Q: What is the target?

A: It is a bacterial protein with an Activator of Hsp90 ATPase homologue 1/2-like C-terminal domain. The site combines a helix, several strands and the surrounding loops, with both aromatic and acidic side chains.

Q: The target sequence is: MNKIKVKAIIDANIQKVWKHWNNPESIKGWAFASNTWECPYAENDLKVGGRFLTRMSAKDNSESFDFTGIYTEVVEFDTIKYIMDKADGEKQHRECKILFLDLGDGTTKVEEEFYLEEINSEEVQKAGWQAILENFKKFVANNQ

The starting design, a 75-residue minibinder with four helices, is: DERRRRVARLASEAARRLLAEGPLADVTDQQIKRVVAEVAREHDLDLDTKRRVHRQVRFAVAGLGPPLLYRLLRQ

Predicted structure:
């Protein structure tokens, strides 16, 4: 199994990081990798068996899609696990994991784990996940 | 199936070239268009295949996770 991790240290305490990660109004501000995309809508029922929806749209209106799934574990200020919805004919997606770690100095480490797909190179897949995570870091810094 | 794999390999190559030029956050639509055109020329792609490669590159640089990318390619 080719499991990949991305991580960032966020310059905020874990309560703020958790809030901005999970609050739909915050999610709309960071859930995109570059300024040519935006997130116009989000829903988040943060509990085991709860569902999420994050709408991502190209600003030129050429593409829009919904990132959706279901939570399998929620430990406040610690761990989130979820499984993305599969399309018809796909195999069930593997479980993804988000770890939050209070570093004790007013900062928080966020780490995401996911599984490589054969379609894109490891470098491209990791860069995409990392870019969104870096956008989250920037958002939190600007919304203290 | 073979066509899908070809599109995926070429989109991955194009995305790798874009990463070599700078961070994903700074990739522009013009850079994507240029690199996809280069790949299409090098591999004698027909218009439909080029469009599929272009679309997949756009999703890859948007930071979409691999499962979402696969879902979008089925549309």
């Amino acid at each position: 199994m080719n499991k990949i991790k991305v991580k960032a240290i966020i310059d905020a305490n874990i309560q703020k990081v958790w809030k901005h990660w999970n609050n739909p109004e915050s999610i709309k501000g960071w859930a995109f990798a570059s300024n040519t995309w935006e997130c116009p809508y989000a829903e988040n029922d943060l509990k085991v068996g709860g569902r999420f929806l994050t709408r991502m749209s190209a600003k030129d209106n050429s593409e829009s899609f919904d990132f959706t799934g279901i939570y399998t574990e929620v430990v406040e200020f610690d761990t989130i696990k979820y499984i993305m919805d599969k399309a018809d004919g796909e195999k069930q997606h593997r479980e993804c994991k988000i770890l939050f770690l209070d570093l004790g100095d007013g900062t928080t480490k966020v780490e995401e784990e996911f599984y490589l797909e054969e379609i894109n190179s490891e470098e491209v897949q990791k860069a995409g996940w990392q870019a969104i995570l870096e956008n989250f870091k920037k958002f939190v810094a600007n919304n203290q | 199936d073979e066509r899908r794999r070809r599109v995926a390999r070429l989109a991955s190559e194009a995305a790798r070239r874009l990463l070599a030029e700078g961070p994903l956050a700074d990739v522009t639509d013009q850079q994507i268009k240029r690199v996809v055109a280069e790949v299409a020329r090098e591999h004698d792609l027909d218009l439909d295949t080029k469009r599929r490669v272009h679309r997949q590159v756009r999703f890859a640089v948007a930071g979409l996770g691999p499962p979402l990318l696969y879902r979008l390619l089925r549309q």

How are its mutants judged?

A: All structures and outcomes come from computation, with no experimental measurement. Each mutant is compared with the parent, the best binder design so far.

Q: What does Pro67Ile do, in the binder's fourth helix?

A: It is predicted to be harmless, with no real gain. Proline lies against the target's Met84, His93 and Glu117, whereas isoleucine meets target Phe65 and Phe67. Binder Leu68 and Leu72 lose their contacts with those rings, so the changes may cancel. The parent stays.

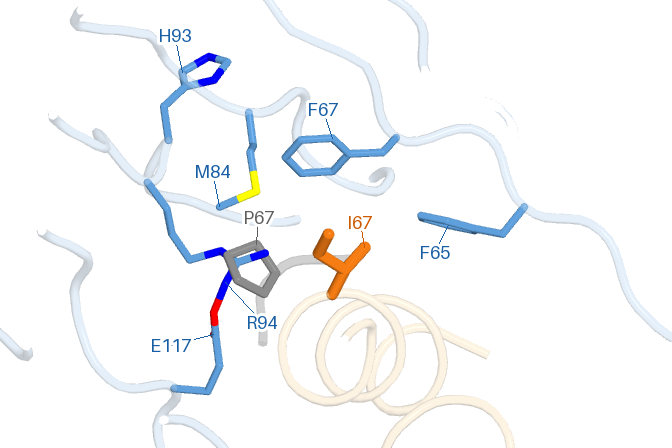
Binder Pro67Ile near target Phe65, Phe67, Met84, His93 and Glu117, with the old side chain gray, the new one orange and target residues blue. In every panel, a dashed line is a polar contact in that particular model; the text counts only contacts that most of the models share.

Q: What about Arg71Lys, in the same helix?

A: Predicted affinity increases. Arginine rests on target Ala87, while lysine keeps the charge and rests on target Phe65, whose ring may suit its flexible carbon chain. Elsewhere, binder Leu24 reaches target Ala131, and binder Ala25 gains a backbone hydrogen bond with target Asn35. This mutant becomes the parent.

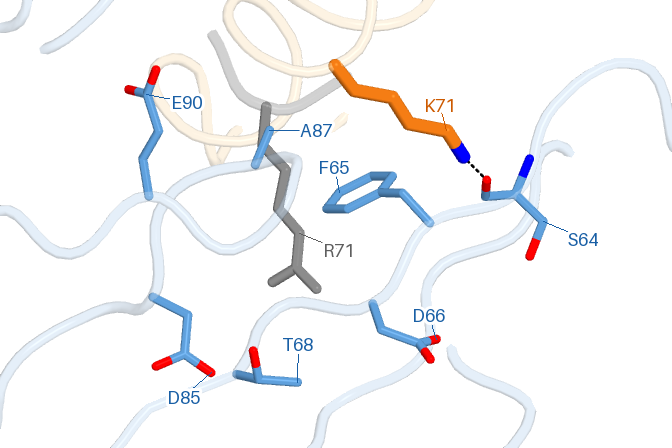
Binder Arg71Lys with target Phe65 and Ala87.

Q: And Pro67Ile on this new parent?

A: Computed binding goes down. Proline touches target Met84, but isoleucine finds no lasting partner, and the new contacts of binder Leu24 and Ala25 disappear. The same mutation was neutral before, so its effect appears to depend on the surrounding sequence. Proline is kept.

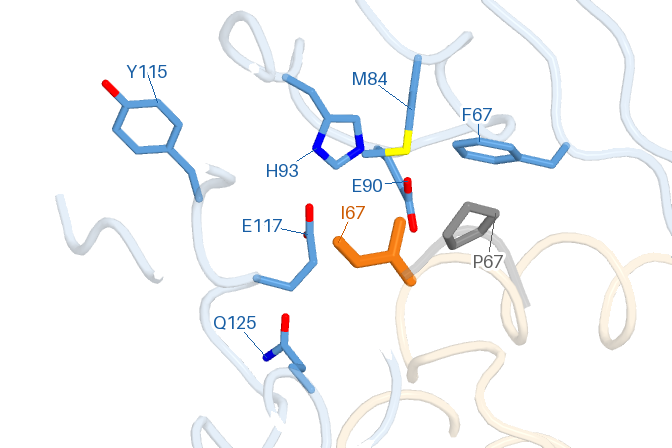
Binder Pro67Ile with target Phe67, Met84, His93 and Glu117.

Q: How does Phe59Arg fare, in the third helix?

A: It is predicted to destabilize the complex. Phenylalanine sits against target Trp37 and Glu63, and with arginine the binder has no reliable placement. A flexible, charged chain is probably a poor substitute for a ring beside tryptophan, though no new contacts can be trusted.

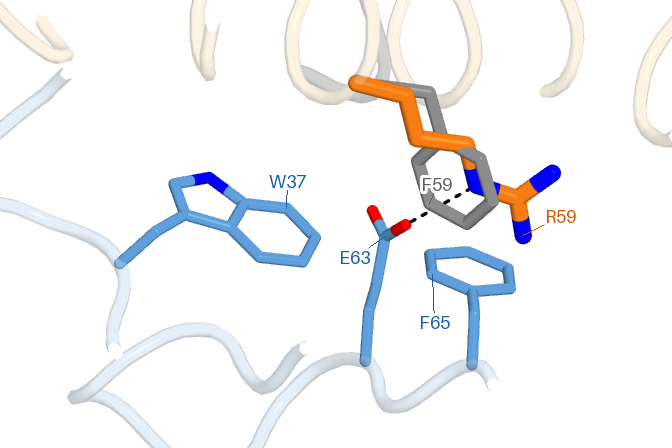
Binder Phe59Arg with target Trp37, Glu63 and Phe65.

Q: What happens with Val61Ile in the third helix and Tyr70Gln in the fourth?

A: Together they are predicted to diminish binding. Valine contacts target Ser34 and shares a backbone hydrogen bond with it, while isoleucine only grazes target Ala33. Glutamine touches target Glu117, as tyrosine does. Binder Ala25 and Val27 also lose hydrogen bonds to the target's Ser34 and Asn35 loop. Neither mutation can be blamed alone, and neither is carried forward.

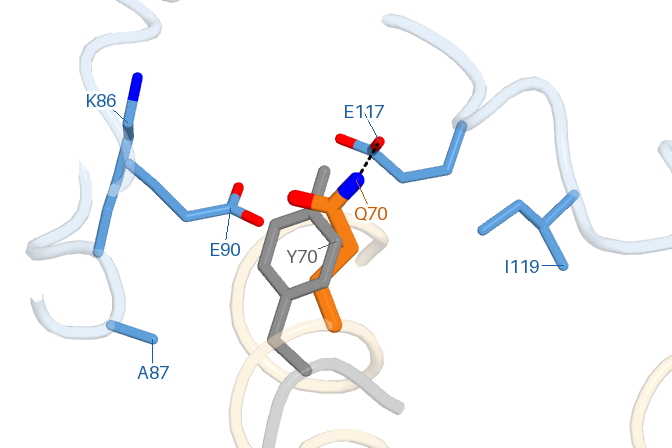
Binder Tyr70Gln with target Ala87, Glu90, Glu117 and Ile119.

Q: What is the effect of Ala15Ile, in the first helix?

A: Predicted affinity decreases sharply. Alanine's methyl group sits against Val124 on the target's helix, and the mutant cannot be placed with confidence. The helices probably approach too closely here for a larger, branched side chain.

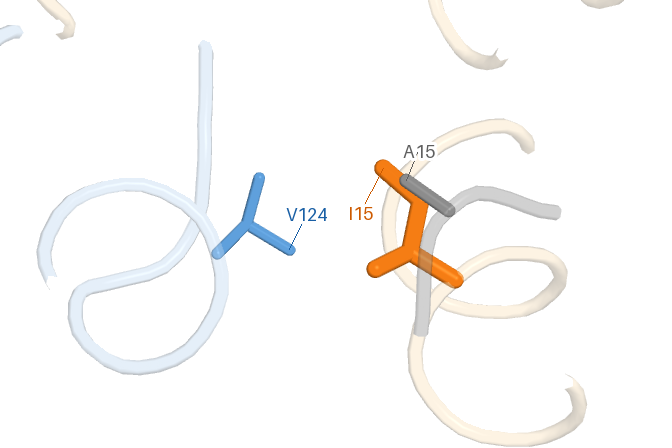
Binder Ala15Ile with target Val124.

Q: How about Phe59Leu?

A: This is predicted to be harmful. Leucine keeps the contact with target Trp37 and trades target Glu63 for Phe65, while binder Ala25 and Val27 lose their hydrogen bonds to the target loop. Taken with the arginine result, this suggests that the position needs the broad, flat ring, and that hydrophobicity alone is not enough.

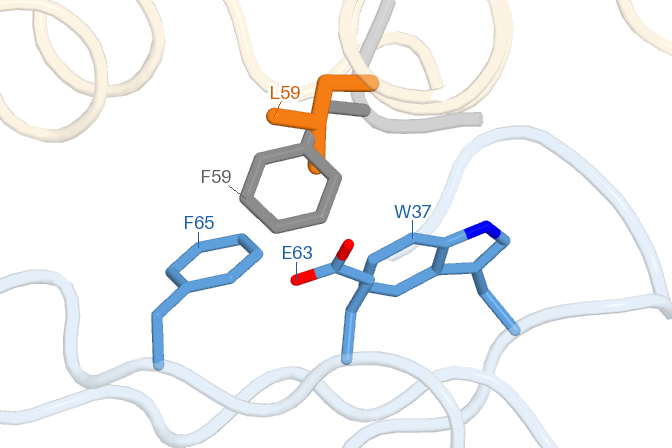
Binder Phe59Leu with target Trp37, Glu63 and Phe65.

Q: What do Ala62Val, in the third helix, and Lys71Thr do together?

A: Computed binding goes down. In the parent, alanine nestles against target Trp37 and Phe65 and has a backbone hydrogen bond with target Ala33, while lysine also touches Phe65. The mutant has no dependable placement. Valine might crowd the rings, or threonine might be too short, but the effects cannot be separated.

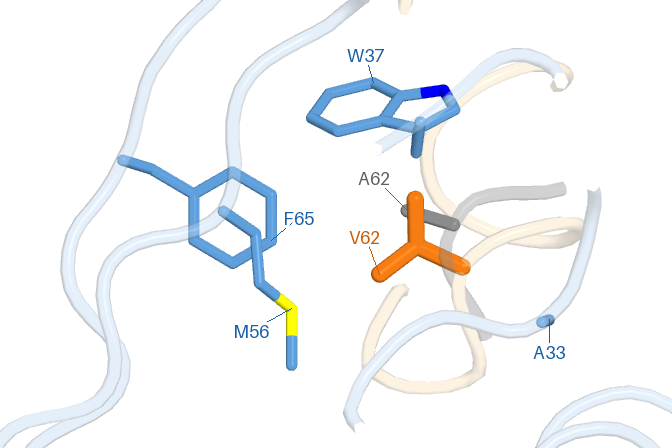
Binder Ala62Val with target Ala33, Trp37, Met56 and Phe65.

Q: And Arg58Lys, in the third helix?

A: It is predicted to boost binding. Arginine forms a hydrogen bond with target Ser62 and a salt bridge with target Glu63. Lysine pairs with target Asp60 instead, and the backbone hydrogen bond to target Trp37 remains. Its compact charged tip may fit this acidic patch better, although the contacts do not clearly explain the gain. The parent now carries Lys58 and Lys71.

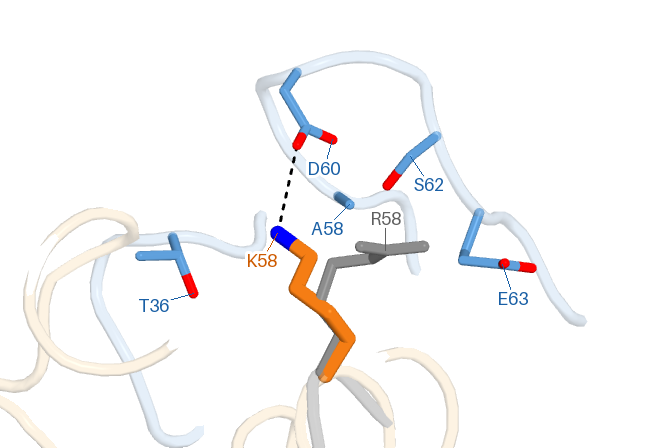
Binder Arg58Lys with target Asp60, Ser62 and Glu63.

Q: What does Leu19Ile do, in the first helix?

A: Predicted affinity is essentially unchanged. Both side chains lie against target Val124 and Ala127, so this nonpolar surface seems to accept either shape. Leucine stays.

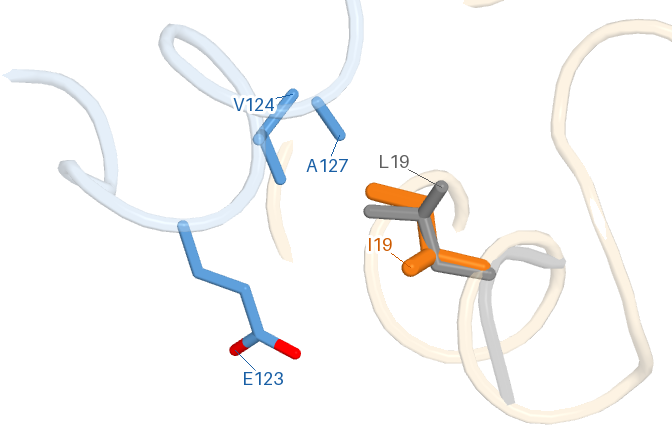
Binder Leu19Ile with target Glu123, Val124 and Ala127.

Q: What about Arg9Pro, earlier in that helix?

A: The mutation is predicted to be harmless. Arginine only brushes target Asn120, and proline has no persistent contact, so there is probably little to lose at the interface. Proline usually strains a helix, however, and with no gain it is not adopted.

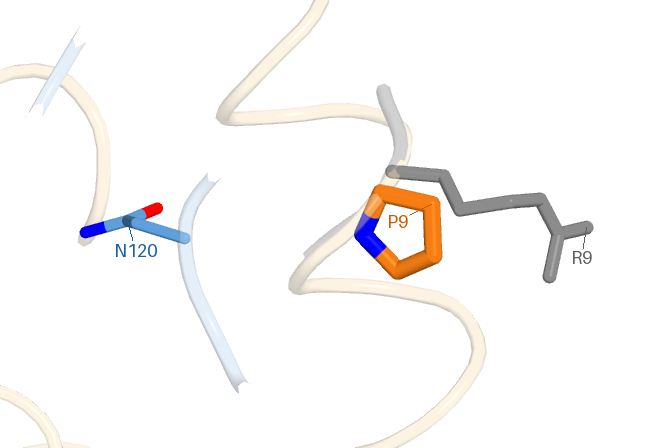
Binder Arg9Pro with target Asn120.

Q: How does Phe59Arg fare with Lys58 beside it?

A: Again predicted affinity decreases. This time arginine has a defined placement, touching target Glu63 and Phe65 as phenylalanine does and adding a salt bridge to Glu63. But it loses target Trp37, and binder Ala25 and Val61 lose hydrogen bonds to the target loop. The charge pair apparently cannot make up for the ring.

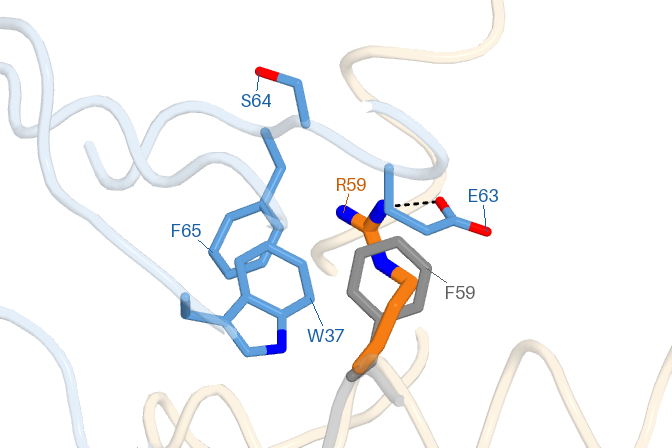
Binder Phe59Arg with target Trp37, Glu63 and Phe65.

Q: What is the result of Asp29Asn, in the second helix?

A: Computed binding hardly moves. Both residues touch target Thr36, and asparagine removes a negative charge close to target Asp60. Meanwhile, binder Lys58 leaves Asp60 for target Ser62 and Glu63. The repulsion may be mild, or its relief offset by that shift. Aspartate is retained.

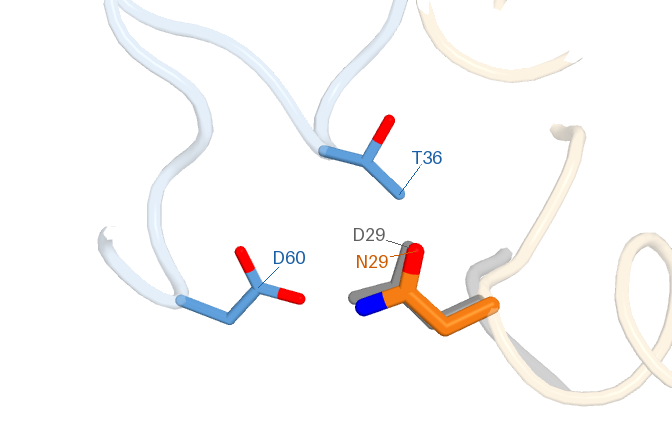
Binder Asp29Asn with target Thr36 and Asp60.

Q: And Ala62Phe?

A: It is predicted to destabilize the complex severely. Alanine fits against target Trp37 and Phe65 with its backbone bonded to target Ala33, whereas phenylalanine leaves the binder without a credible placement. The space probably holds little more than a methyl group, which also fits the earlier mutant containing Val62.

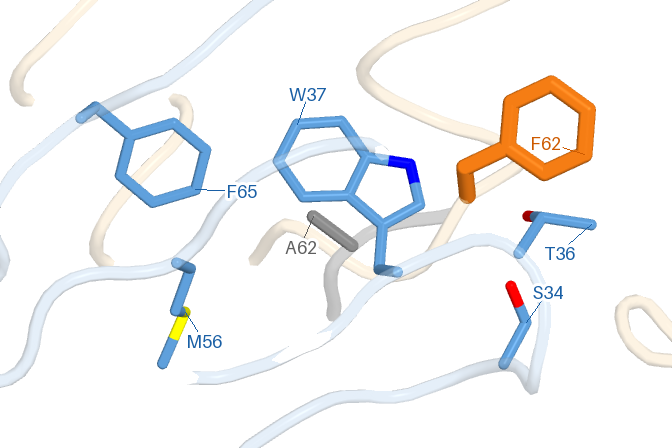
Binder Ala62Phe with target Trp37, Met56 and Phe65.

Q: What happens with Ser12Asp in the first helix and Leu68Ala in the fourth?

A: The pair is predicted to be helpful. Serine only skims target Asn120, Ser121 and Val124. Aspartate settles against Asn120 and Ser121 and hydrogen bonds to the backbone and side chain of Ser121, a natural role for a carboxylate near the start of a target helix. Alanine keeps leucine's contact with target Phe65. The new bonds are a plausible cause, but neither mutation is isolated. Both join the parent.

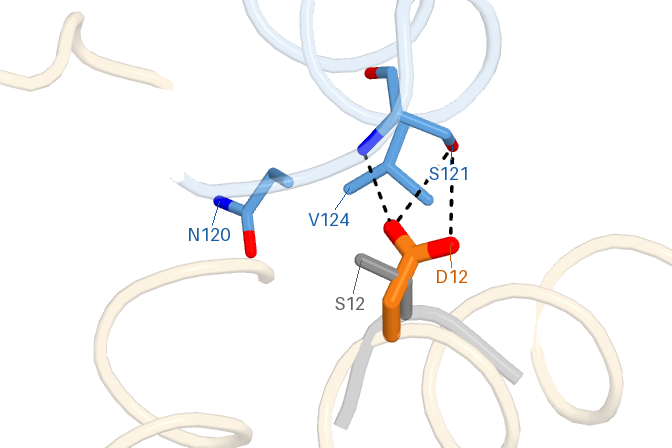
Binder Ser12Asp with target Asn120, Ser121 and Val124.

Q: What does Val61Trp do?

A: It is predicted to diminish binding. Valine's backbone hydrogen bonds to target Ser34, while tryptophan makes only glancing contact with target Ala33, Ser34 and Trp37. Binder Ala62 also loses its backbone bond with Ala33. The large ring seems to add bulk without finding a pocket.

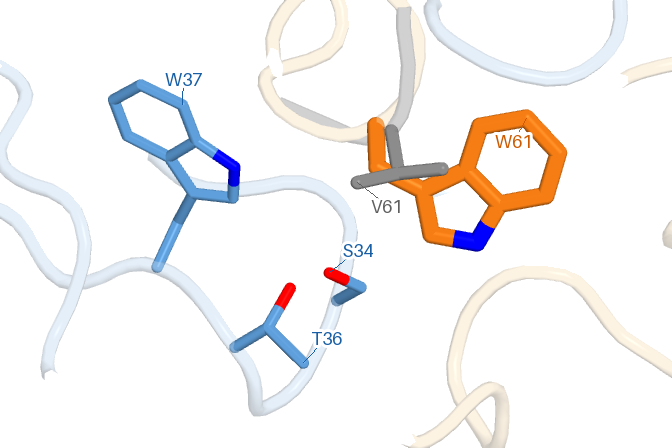
Binder Val61Trp with target Ser34, Thr36 and Trp37.

Q: What about Gly63Thr, in the loop after the third helix?

A: Computed binding goes down steeply. Glycine lightly touches target Ala33, Gly128, Trp129 and Ile132, and threonine holds no consistent contact. Such light contacts do not explain the size of the loss. The turn may need glycine's backbone freedom, or there may be no room for a side chain.

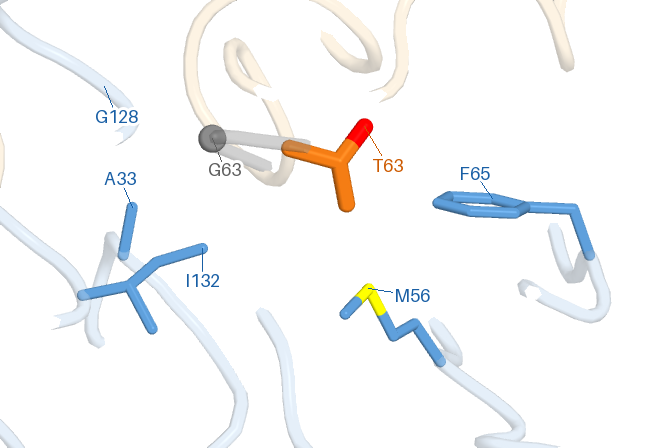
Binder Gly63Thr with target Ala33, Gly128 and Ile132.

Q: How does Arg16Leu fare, in the first helix?

A: It is predicted to be neutral. Arginine lies against target Glu123, and leucine keeps that contact and adds target Val124, while binder Ala25 loses its hydrogen bond to target Asn35. The positive charge appears dispensable, but the parent keeps arginine.

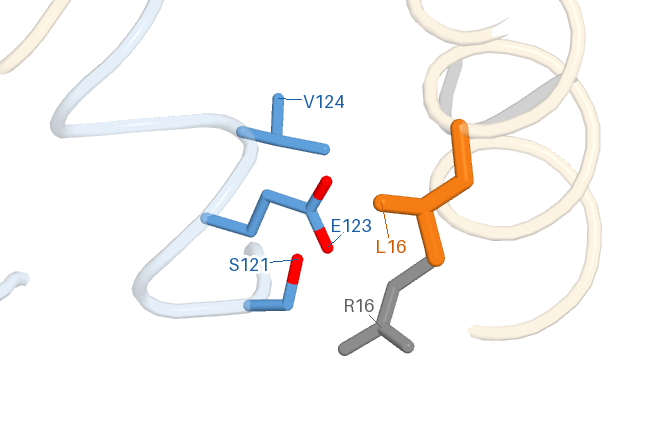
Binder Arg16Leu with target Ser121, Glu123 and Val124.

Q: And Val61Ile by itself?

A: It is predicted to stabilize the complex, and it is carried forward. Isoleucine gives up valine's backbone bond to target Ser34 and only grazes target Ala33, but binder Leu64 now reaches target Trp129. A modest increase in size may help seat the neighbouring loop. That is tentative, since the tryptophan mutant loses much the same contacts and fares differently. The earlier loss with Val61Ile could reflect either Tyr70Gln or the different parent.

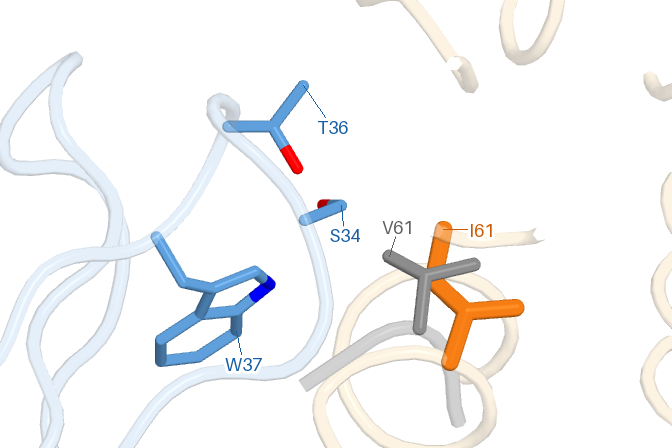
Binder Val61Ile with target Ser34, Thr36 and Trp37.

Q: Which design is best overall?

A: It is this last mutant, which carries Ser12Asp, Arg58Lys, Val61Ile, Leu68Ala and Arg71Lys. Its predicted affinity increases greatly over the start, and its interface is modelled with confidence.

Its sequence is: DERRRRVARLADEAARRLLAEGPLADVTDQQIKRVVAEVAREHDLDLDTKRRVHRQVKFAIAGLGPPALYKLLRQ

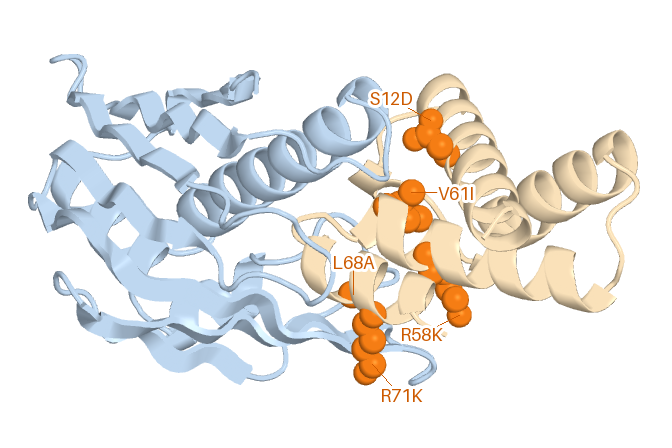
The whole final complex, with the target pale blue, the binder pale orange and the side chains that differ from the start as orange spheres.

Q: What does this target want from a binder?

A: The predictions favor an aromatic ring at binder position 59 and alanine at 62, both against target Trp37 and Phe65, followed by glycine at 63. Binder Leu64 adds nonpolar contact with target Phe67, Trp129 and Ile132. Along the target helix, they favor a small Ala15 against Val124, with leucine or isoleucine at binder position 19.

Around this core, they favor lysine at binder position 58 for the target's acidic Asp60 region, and binder Asp12 bonding to target Ser121, though that gain comes paired with Ala68. Lys71 and, in the final setting, Ile61 are preferred too, although neither has a firm target contact in the final model. Binder positions 9, 16 and 29 tolerate the changes tried.

The predictions argue most strongly against extra bulk at binder positions 15, 62 and 63. They also disfavor arginine or leucine at 59, tryptophan at 61 and, once Lys71 is present, isoleucine at 67.